User: The target is a nuclear transport factor 2 family protein from Bacteroidota.

Target sequence: MKPIIYSLFFALTLFVTAQNSSDKALIEETLNNYIDGFYKGDSLKLKAALKPRLYKFGYWKNKNTNAYEYSSQMTFDEAMAYANRVLKNNNQKGDEIIRKVEVLDSGNHIAAGKITAWWGIDFVLLSKEDGKWMIEQVIWEGPLEKSHVDK

Starting minibinder sequence: MIDISDANRARLIRKAEQLRSFLRSLDPDDMVADYFHFFFKAVAITDAPDRMGADADAYADLLEEDGSESYDDSGTAGQMLAAVERVLRRLKA

This is the structural model for those sequences.
Amino acid sequence: MKPIIYSLFFALTLFVTAQNSSDKALIEETLNNYIDGFYKGDSLKLKAALKPRLYKFGYWKNKNTNAYEYSSQMTFDEAMAYANRVLKNNNQKGDEIIRKVEVLDSGNHIAAGKITAWWGIDFVLLSKEDGKWMIEQVIWEGPLEKSHVDK
Amino acid sequence: MIDISDANRARLIRKAEQLRSFLRSLDPDDMVADYFHFFFKAVAITDAPDRMGADADAYADLLEEDGSESYDDSGTAGQMLAAVERVLRRLKA
């Protein structure tokens, strides 16, 4: 009787772990679609990753002062236009260019991710709606520096 | 002064001033294609005709007269800064 109870508890723990791994993989897919949107000019993947209500802004280090300065909001439409311009101008990034996605934490409906890319790092907030993880908010900083990759 | 709505003029001036500030932070010999921020902010200016409604033709004419290719990613930060400043003078005139 007692060994069967421990087996059921162990099986339940594995089920919860498997669900978390499935959400992690789906979140990672969304973060990778975000990168492909900008790296490859793939507006369909970018549209699959971003909520139309996207709130994205960041900070750029001024080369002359070494101080980070606020960079204005990028809207959903501006992100789509960026991807189209990458494709139009043949400015696609090759597979050798750094890209890394990390799921920092996730709940049942919201998650936090980190992207390391050629421009710097992004901290990303996602929500899950209708079984789909999509990006709500991004705060980023750039340019990419050694301290961002040598952790 | 180009004939566009006050709302579109104010929005375009704000975007152009942000691009100017970014370009001023660079070495004037830097190639703008090496910067994500140039593309992002240039898009807000060069693709604006699609979002301007009735003002689209007036703004497209402004870009053509001021060499809208200067927002293409083929130039230096110095060249793009000069182009942005020309557009700002037209928007503020």

Expert: All structures and binding effects discussed here are computed predictions, not measurements.

User: What is the expected affinity change for the F40P variant?

Expert: A decrease. In the starting design, Phe40 in the binder's second helix rests against target Ser72, Gln73 and Met74. With proline, the binder has no reliable placement on the target. Losing the aromatic ring and disrupting the helix are both plausible causes. The start remains the baseline.

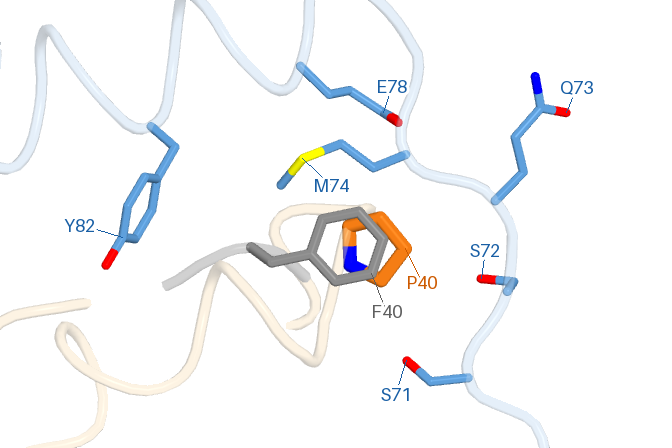
F40P beside target Ser72, Gln73 and Met74, with the old side chain gray, the new one orange and target residues blue. These views use one predicted model apiece and draw its polar contacts as dashes; a bond that most other predictions lack is treated as absent in the text.

User: Would H37F hurt how this binder sticks to the target?

Expert: Yes, it's predicted to hurt. Binder His37, also in the second helix, lies against target Trp60. Phenylalanine keeps a ring but lacks histidine's hydrogen-bonding nitrogens, so polarity may matter here. The variant's complex is too uncertain to confirm that, and His37 stays.

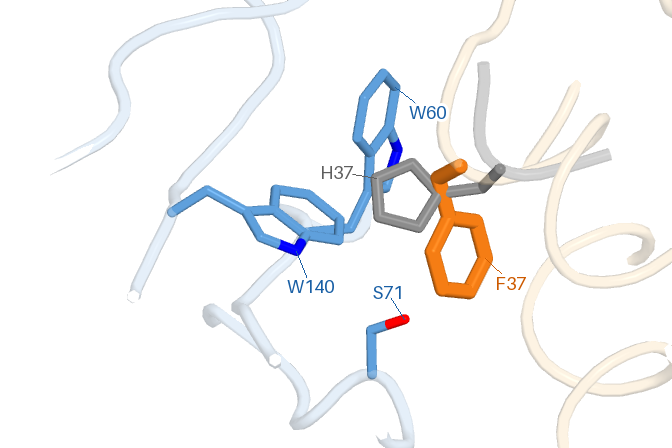
H37F with target Trp60, Ser71 and Trp140.

User: Judge the Y35R variant: does binding to the target drop?

Expert: Yes, it drops in the prediction. Tyr35, in a binder loop, touches target Trp60 and hydrogen-bonds to target Lys63. Arginine would bring a positive charge near that lysine and might repel it, though no dependable bound structure emerges to show this. The baseline is unchanged.

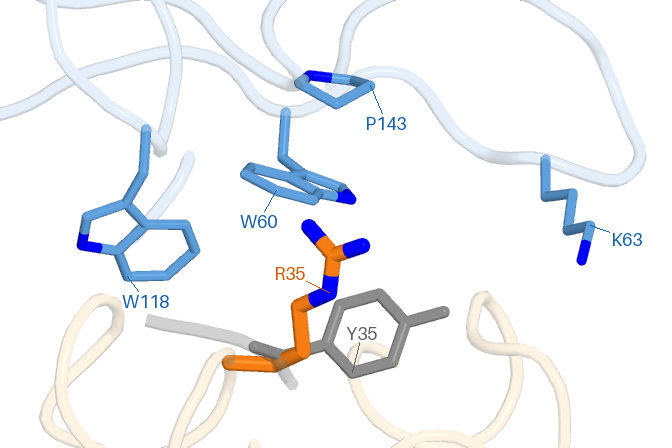
Y35R with target Trp60, Lys63, Trp118 and Pro143.

User: Were the binder to carry F36P, how would it fare against the target relative to the baseline?

Expert: Likely better than the baseline. Phe36, at the start of the binder's second helix, contacts target Phe38, Tyr82, Trp118 and Trp119, while proline keeps only the two tryptophans. However, binder Phe40 now reaches target Tyr82 and Trp119, and binder Lys15 hydrogen-bonds to the backbone of target Gln73. Binder Tyr35 leaves target Trp60.

Proline often suits the first turn of a helix, and its compact ring may let Phe40 settle into this aromatic patch. F36P joins the baseline.

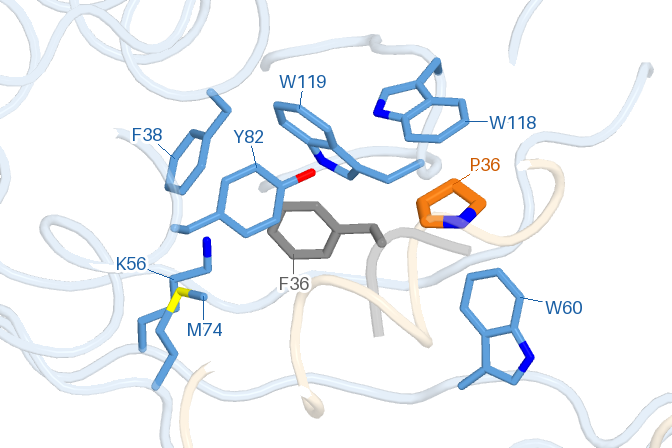
F36P with target Phe38, Tyr82, Trp118 and Trp119.

User: Describe the predicted binding consequence of the F40W variant.

Expert: Decline. Binder Phe40 now nestles among target Met74, Tyr82, Trp119 and Trp140, and tryptophan keeps only the first two. Its neighbors shift too: binder Phe39 and Val43 meet target Arg85, and Val43 leaves Tyr82. The larger indole probably fits the pocket less well, so Phe40 stays.

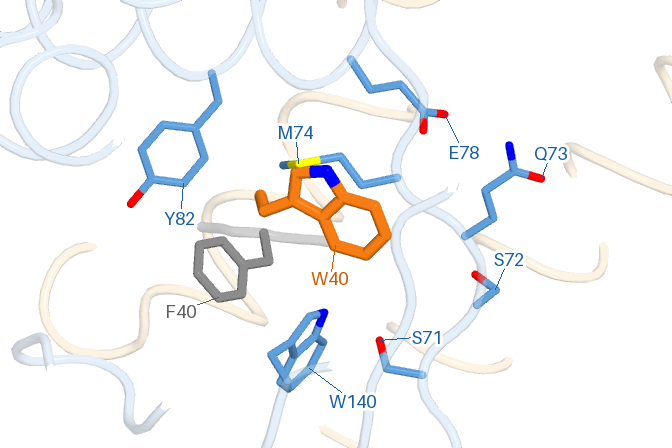
F40W with target Met74, Tyr82 and Trp140.

User: What is the expected affinity change for R14E?

Expert: A large increase. Arg14, in the binder's first helix, has no lasting partner on the target, whereas glutamate hydrogen-bonds to target Ser72. Binder Arg11 gains a hydrogen bond to the backbone of target Gln73 and takes over the salt bridge to target Glu78 from binder Lys15, which now bonds to the Ser72 backbone. Binder Ser25 and Lys41 lose hydrogen bonds to target Asn64 and Ser72, respectively.

A negative charge between Arg11 and Lys15 may ease repulsion and help orient both. R14E is carried forward.

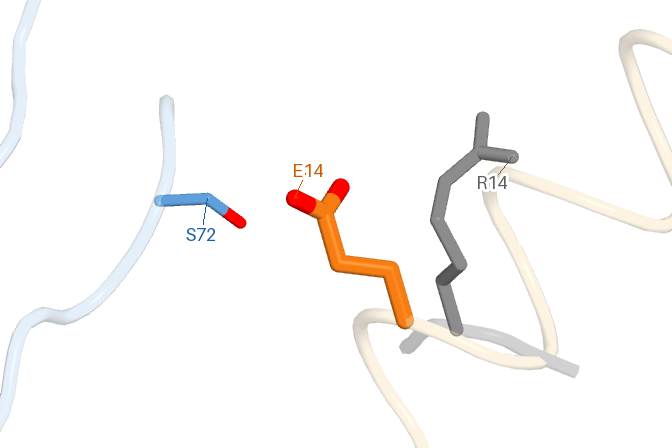
R14E with target Ser72.

User: Would K41H hurt how the binder sticks?

Expert: No, it's actually predicted to help. Lys41 in the binder's second helix hydrogen-bonds to target Ser71, and histidine keeps that bond while also packing against the serine. Binder Gln18 closes on Ser71 too, and binder Asp73 gains a salt bridge to target Arg85 and a hydrogen bond to target Asn89.

A snugger fit may outweigh two lost contacts, binder Lys15 with target Gln73 and binder His37 with target Trp60. K41H enters the baseline.

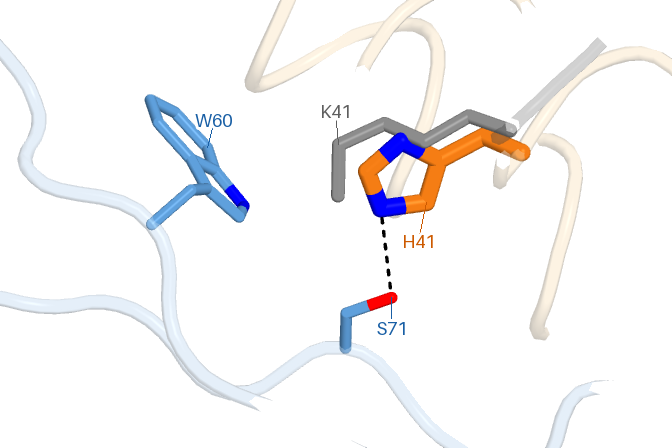
K41H with target Trp60 and Ser71.

User: Judge Y35H: does binding drop?

Expert: No, predicted binding holds steady. By this round, binder Tyr35 only grazes target Lys63 and Trp118, and histidine just brushes Trp118. The salt bridge from binder Asp30 to Lys63 disappears at no evident cost. The baseline keeps tyrosine.

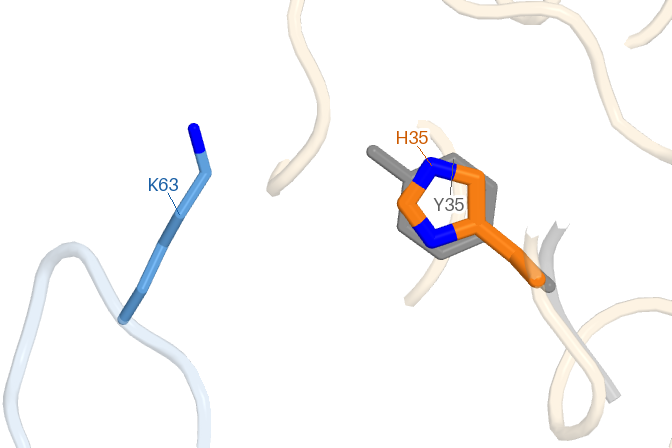
Y35H with target Lys63.

User: Were the binder to carry Y35S instead, how would it fare?

Expert: Likely on par with the baseline. Serine also skims target Trp118, and the same Asp30 salt bridge goes. This loop position appears not to need a ring in the current baseline, although arginine fares poorly in the starting design. The substitution is not kept.

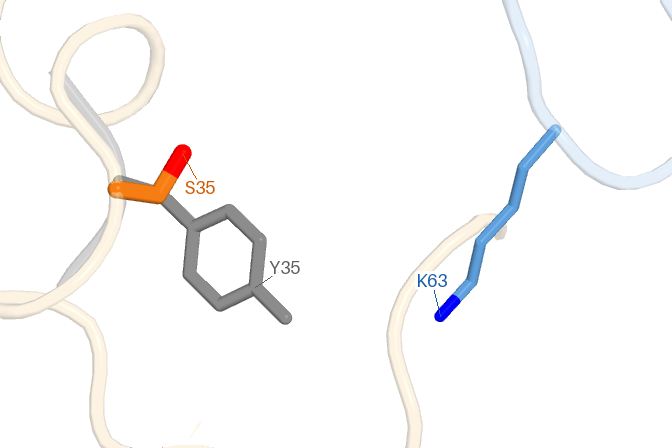
Y35S with target Lys63.

User: What is the predicted binding consequence of R11H?

Expert: Decline, and a steep one. Arg11 in the binder's first helix holds both target Glu78, through a salt bridge, and the backbone of target Gln73. Histidine, shorter and mostly neutral, manages only a hydrogen bond to Glu78. Farther away, binder His37 loses target Trp119's backbone and Gly142.

Binder Lys15 picks up the Gln73 bond, but arginine's combination of reach and charge seems hard to replace. Arg11 stays.

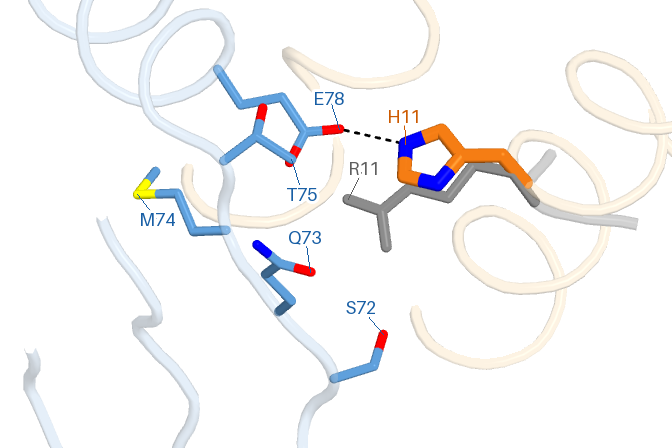
R11H with target Ser72, Gln73 and Glu78.

User: What affinity change is expected for H37Q?

Expert: None to speak of. Binder His37 hydrogen-bonds to the backbone of target Trp119 and sits against Trp119, Trp140, Gly142 and Pro143. Glutamine retains just the hydrogen bond and the Trp140 contact. This suggests that a polar group matters more than broad ring packing, consistent with phenylalanine's earlier decline. The baseline stands.

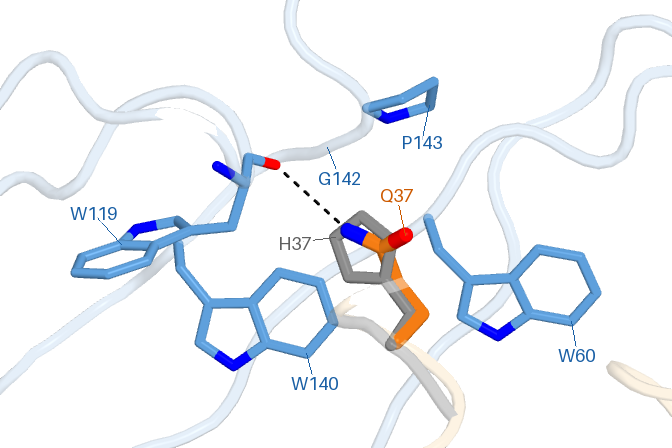
H37Q with target Trp119, Trp140, Gly142 and Pro143.

User: Would P36L hurt the binder's hold on the target?

Expert: Yes, it's predicted to hurt. Leucine keeps proline's contacts with target Trp118 and Trp119 and adds Tyr82. Next door, though, binder His37 loses its Trp119 hydrogen bond and its contacts with target Gly142 and Pro143, touching target Trp60 instead.

Leucine and phenylalanine both reach Tyr82 and both trail proline, so extra bulk here may displace the neighbors. Pro36 stays.

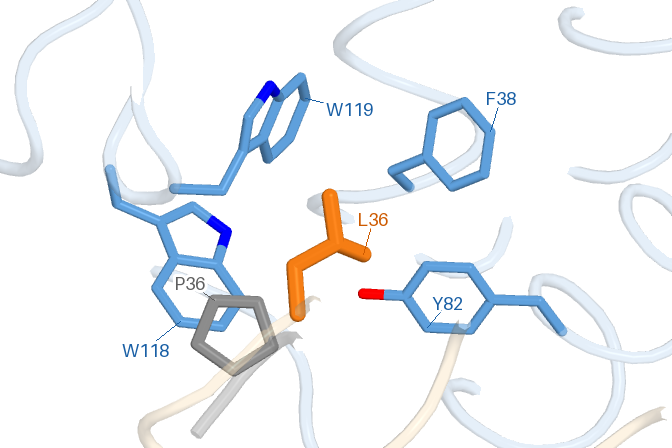
P36L with target Phe38, Tyr82, Trp118 and Trp119.

User: Judge R51N: does binding to the target drop?

Expert: No, it's expected to hold steady. Arg51, late in the binder's second helix, lies along target Asp77 and Glu78 and forms a salt bridge with the latter. Asparagine touches only Asp77. The bridge looks dispensable, perhaps because binder Arg11 already pairs with Glu78. The baseline is unchanged.

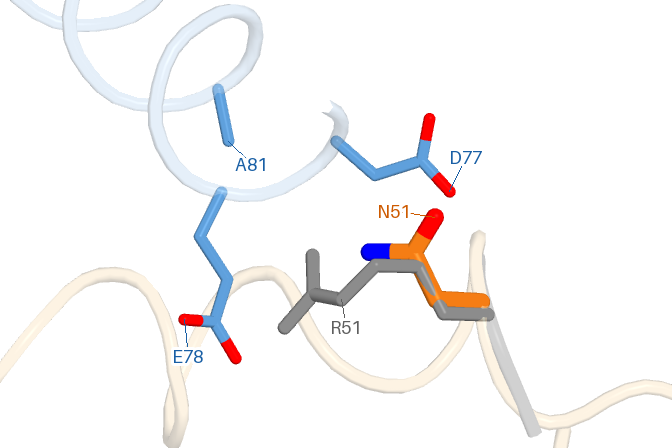
R51N with target Asp77, Glu78 and Ala81.

User: Were the binder to carry K15S, how would it compare with the baseline?

Expert: Likely worse. Lys15 in the binder's first helix hydrogen-bonds to both the backbone and side chain of target Ser72, which the short serine hardly reaches. Binder Gln18 also slips off target Ser71, and binder Asp30 loses its salt bridge to target Lys63. A long hydrogen-bond donor seems useful here, and Lys15 stays.

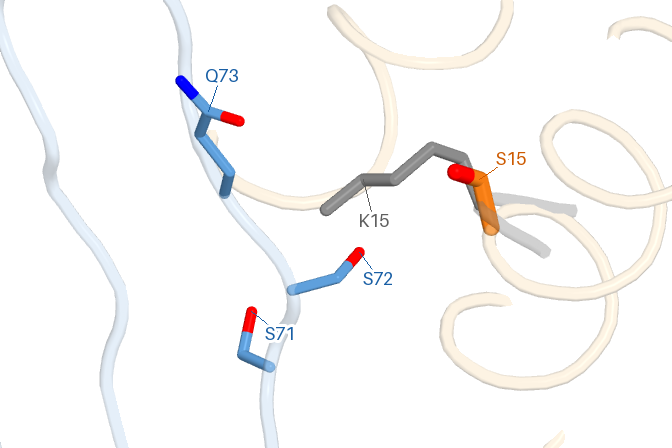
K15S with target Ser71, Ser72 and Gln73.

User: Describe the predicted binding consequence of S70L.

Expert: Improvement, by a wide margin. Ser70 in the binder's third helix makes no persistent target contact. With leucine, the backbone at this position hydrogen-bonds to target Arg85, replacing a bond from the backbone of binder Tyr71.

That exchange doesn't explain so large a gain. Leucine favors helices more than serine does and may steady this segment, but that is conjecture. S70L joins the baseline.

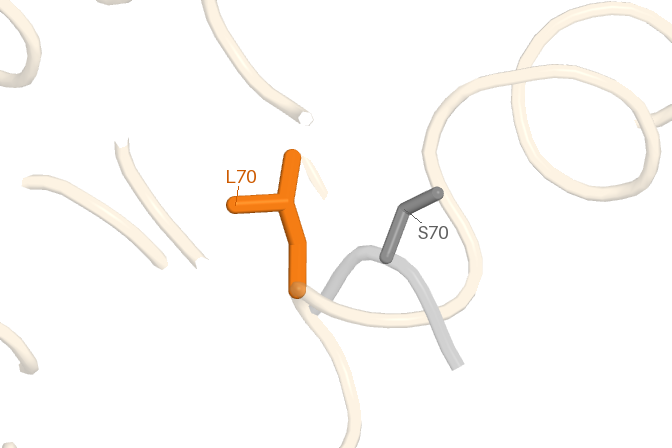
S70L, with the previous binder overlaid on the new pose and no target residue near enough to draw.

User: What is the expected affinity change for R51F?

Expert: None to speak of. Phenylalanine preserves binder Arg51's contact with target Asp77 but cannot form its salt bridge to target Glu78. As with asparagine, the charge appears optional. The baseline keeps Arg51.

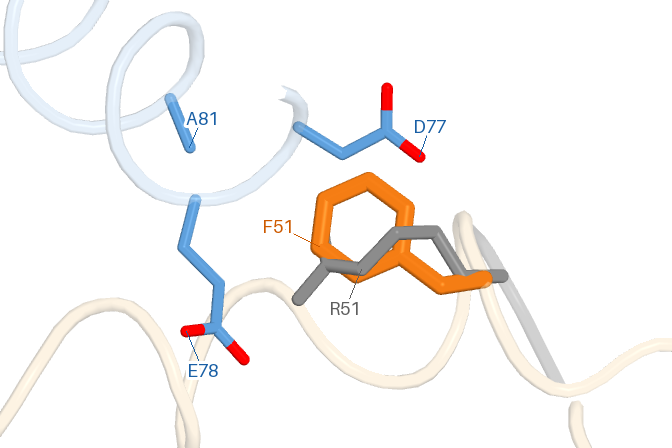
R51F with target Asp77, Glu78 and Ala81.

User: Which design ranks best overall?

Expert: The one carrying R14E+F36P+K41H+S70L, which is predicted to bind far better than the start.

Its sequence: MIDISDANRARLIEKAEQLRSFLRSLDPDDMVADYPHFFFHAVAITDAPDRMGADADAYADLLEEDGSELYDDSGTAGQMLAAVERVLRRLKA

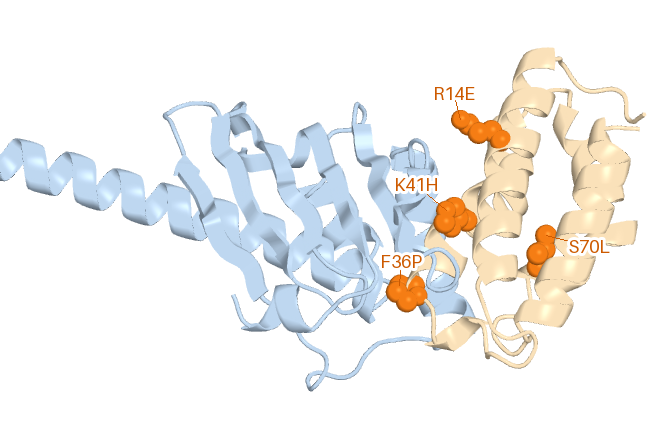
The whole final complex, with the target pale blue, the binder pale orange and side chains that differ from the start as orange spheres.

User: What does this target want from a binder?

Expert: The predictions favor a closely fitted second helix against the target's aromatic patch. That means a compact Pro36 on target Trp118 and Trp119, and Phe40 among target Met74, Tyr82, Trp119 and Trp140. Binder position 37 suits histidine or glutamine, which can hydrogen-bond to the Trp119 backbone, and position 41 favors histidine over lysine against target Ser71.

On the first helix, they favor a charged network: binder Arg11 reaching target Glu78 and Gln73, with binder Glu14 and Lys15 bonding to target Ser72. Leucine is preferred to serine at binder position 70, for unclear reasons. Position 51 tolerates asparagine or phenylalanine, and position 35 histidine or serine.

They argue against shortening the side chains at binder positions 11 and 15, and against arginine at 14 or 35, bulky hydrophobic residues at 36, phenylalanine at 37, and proline or tryptophan at 40.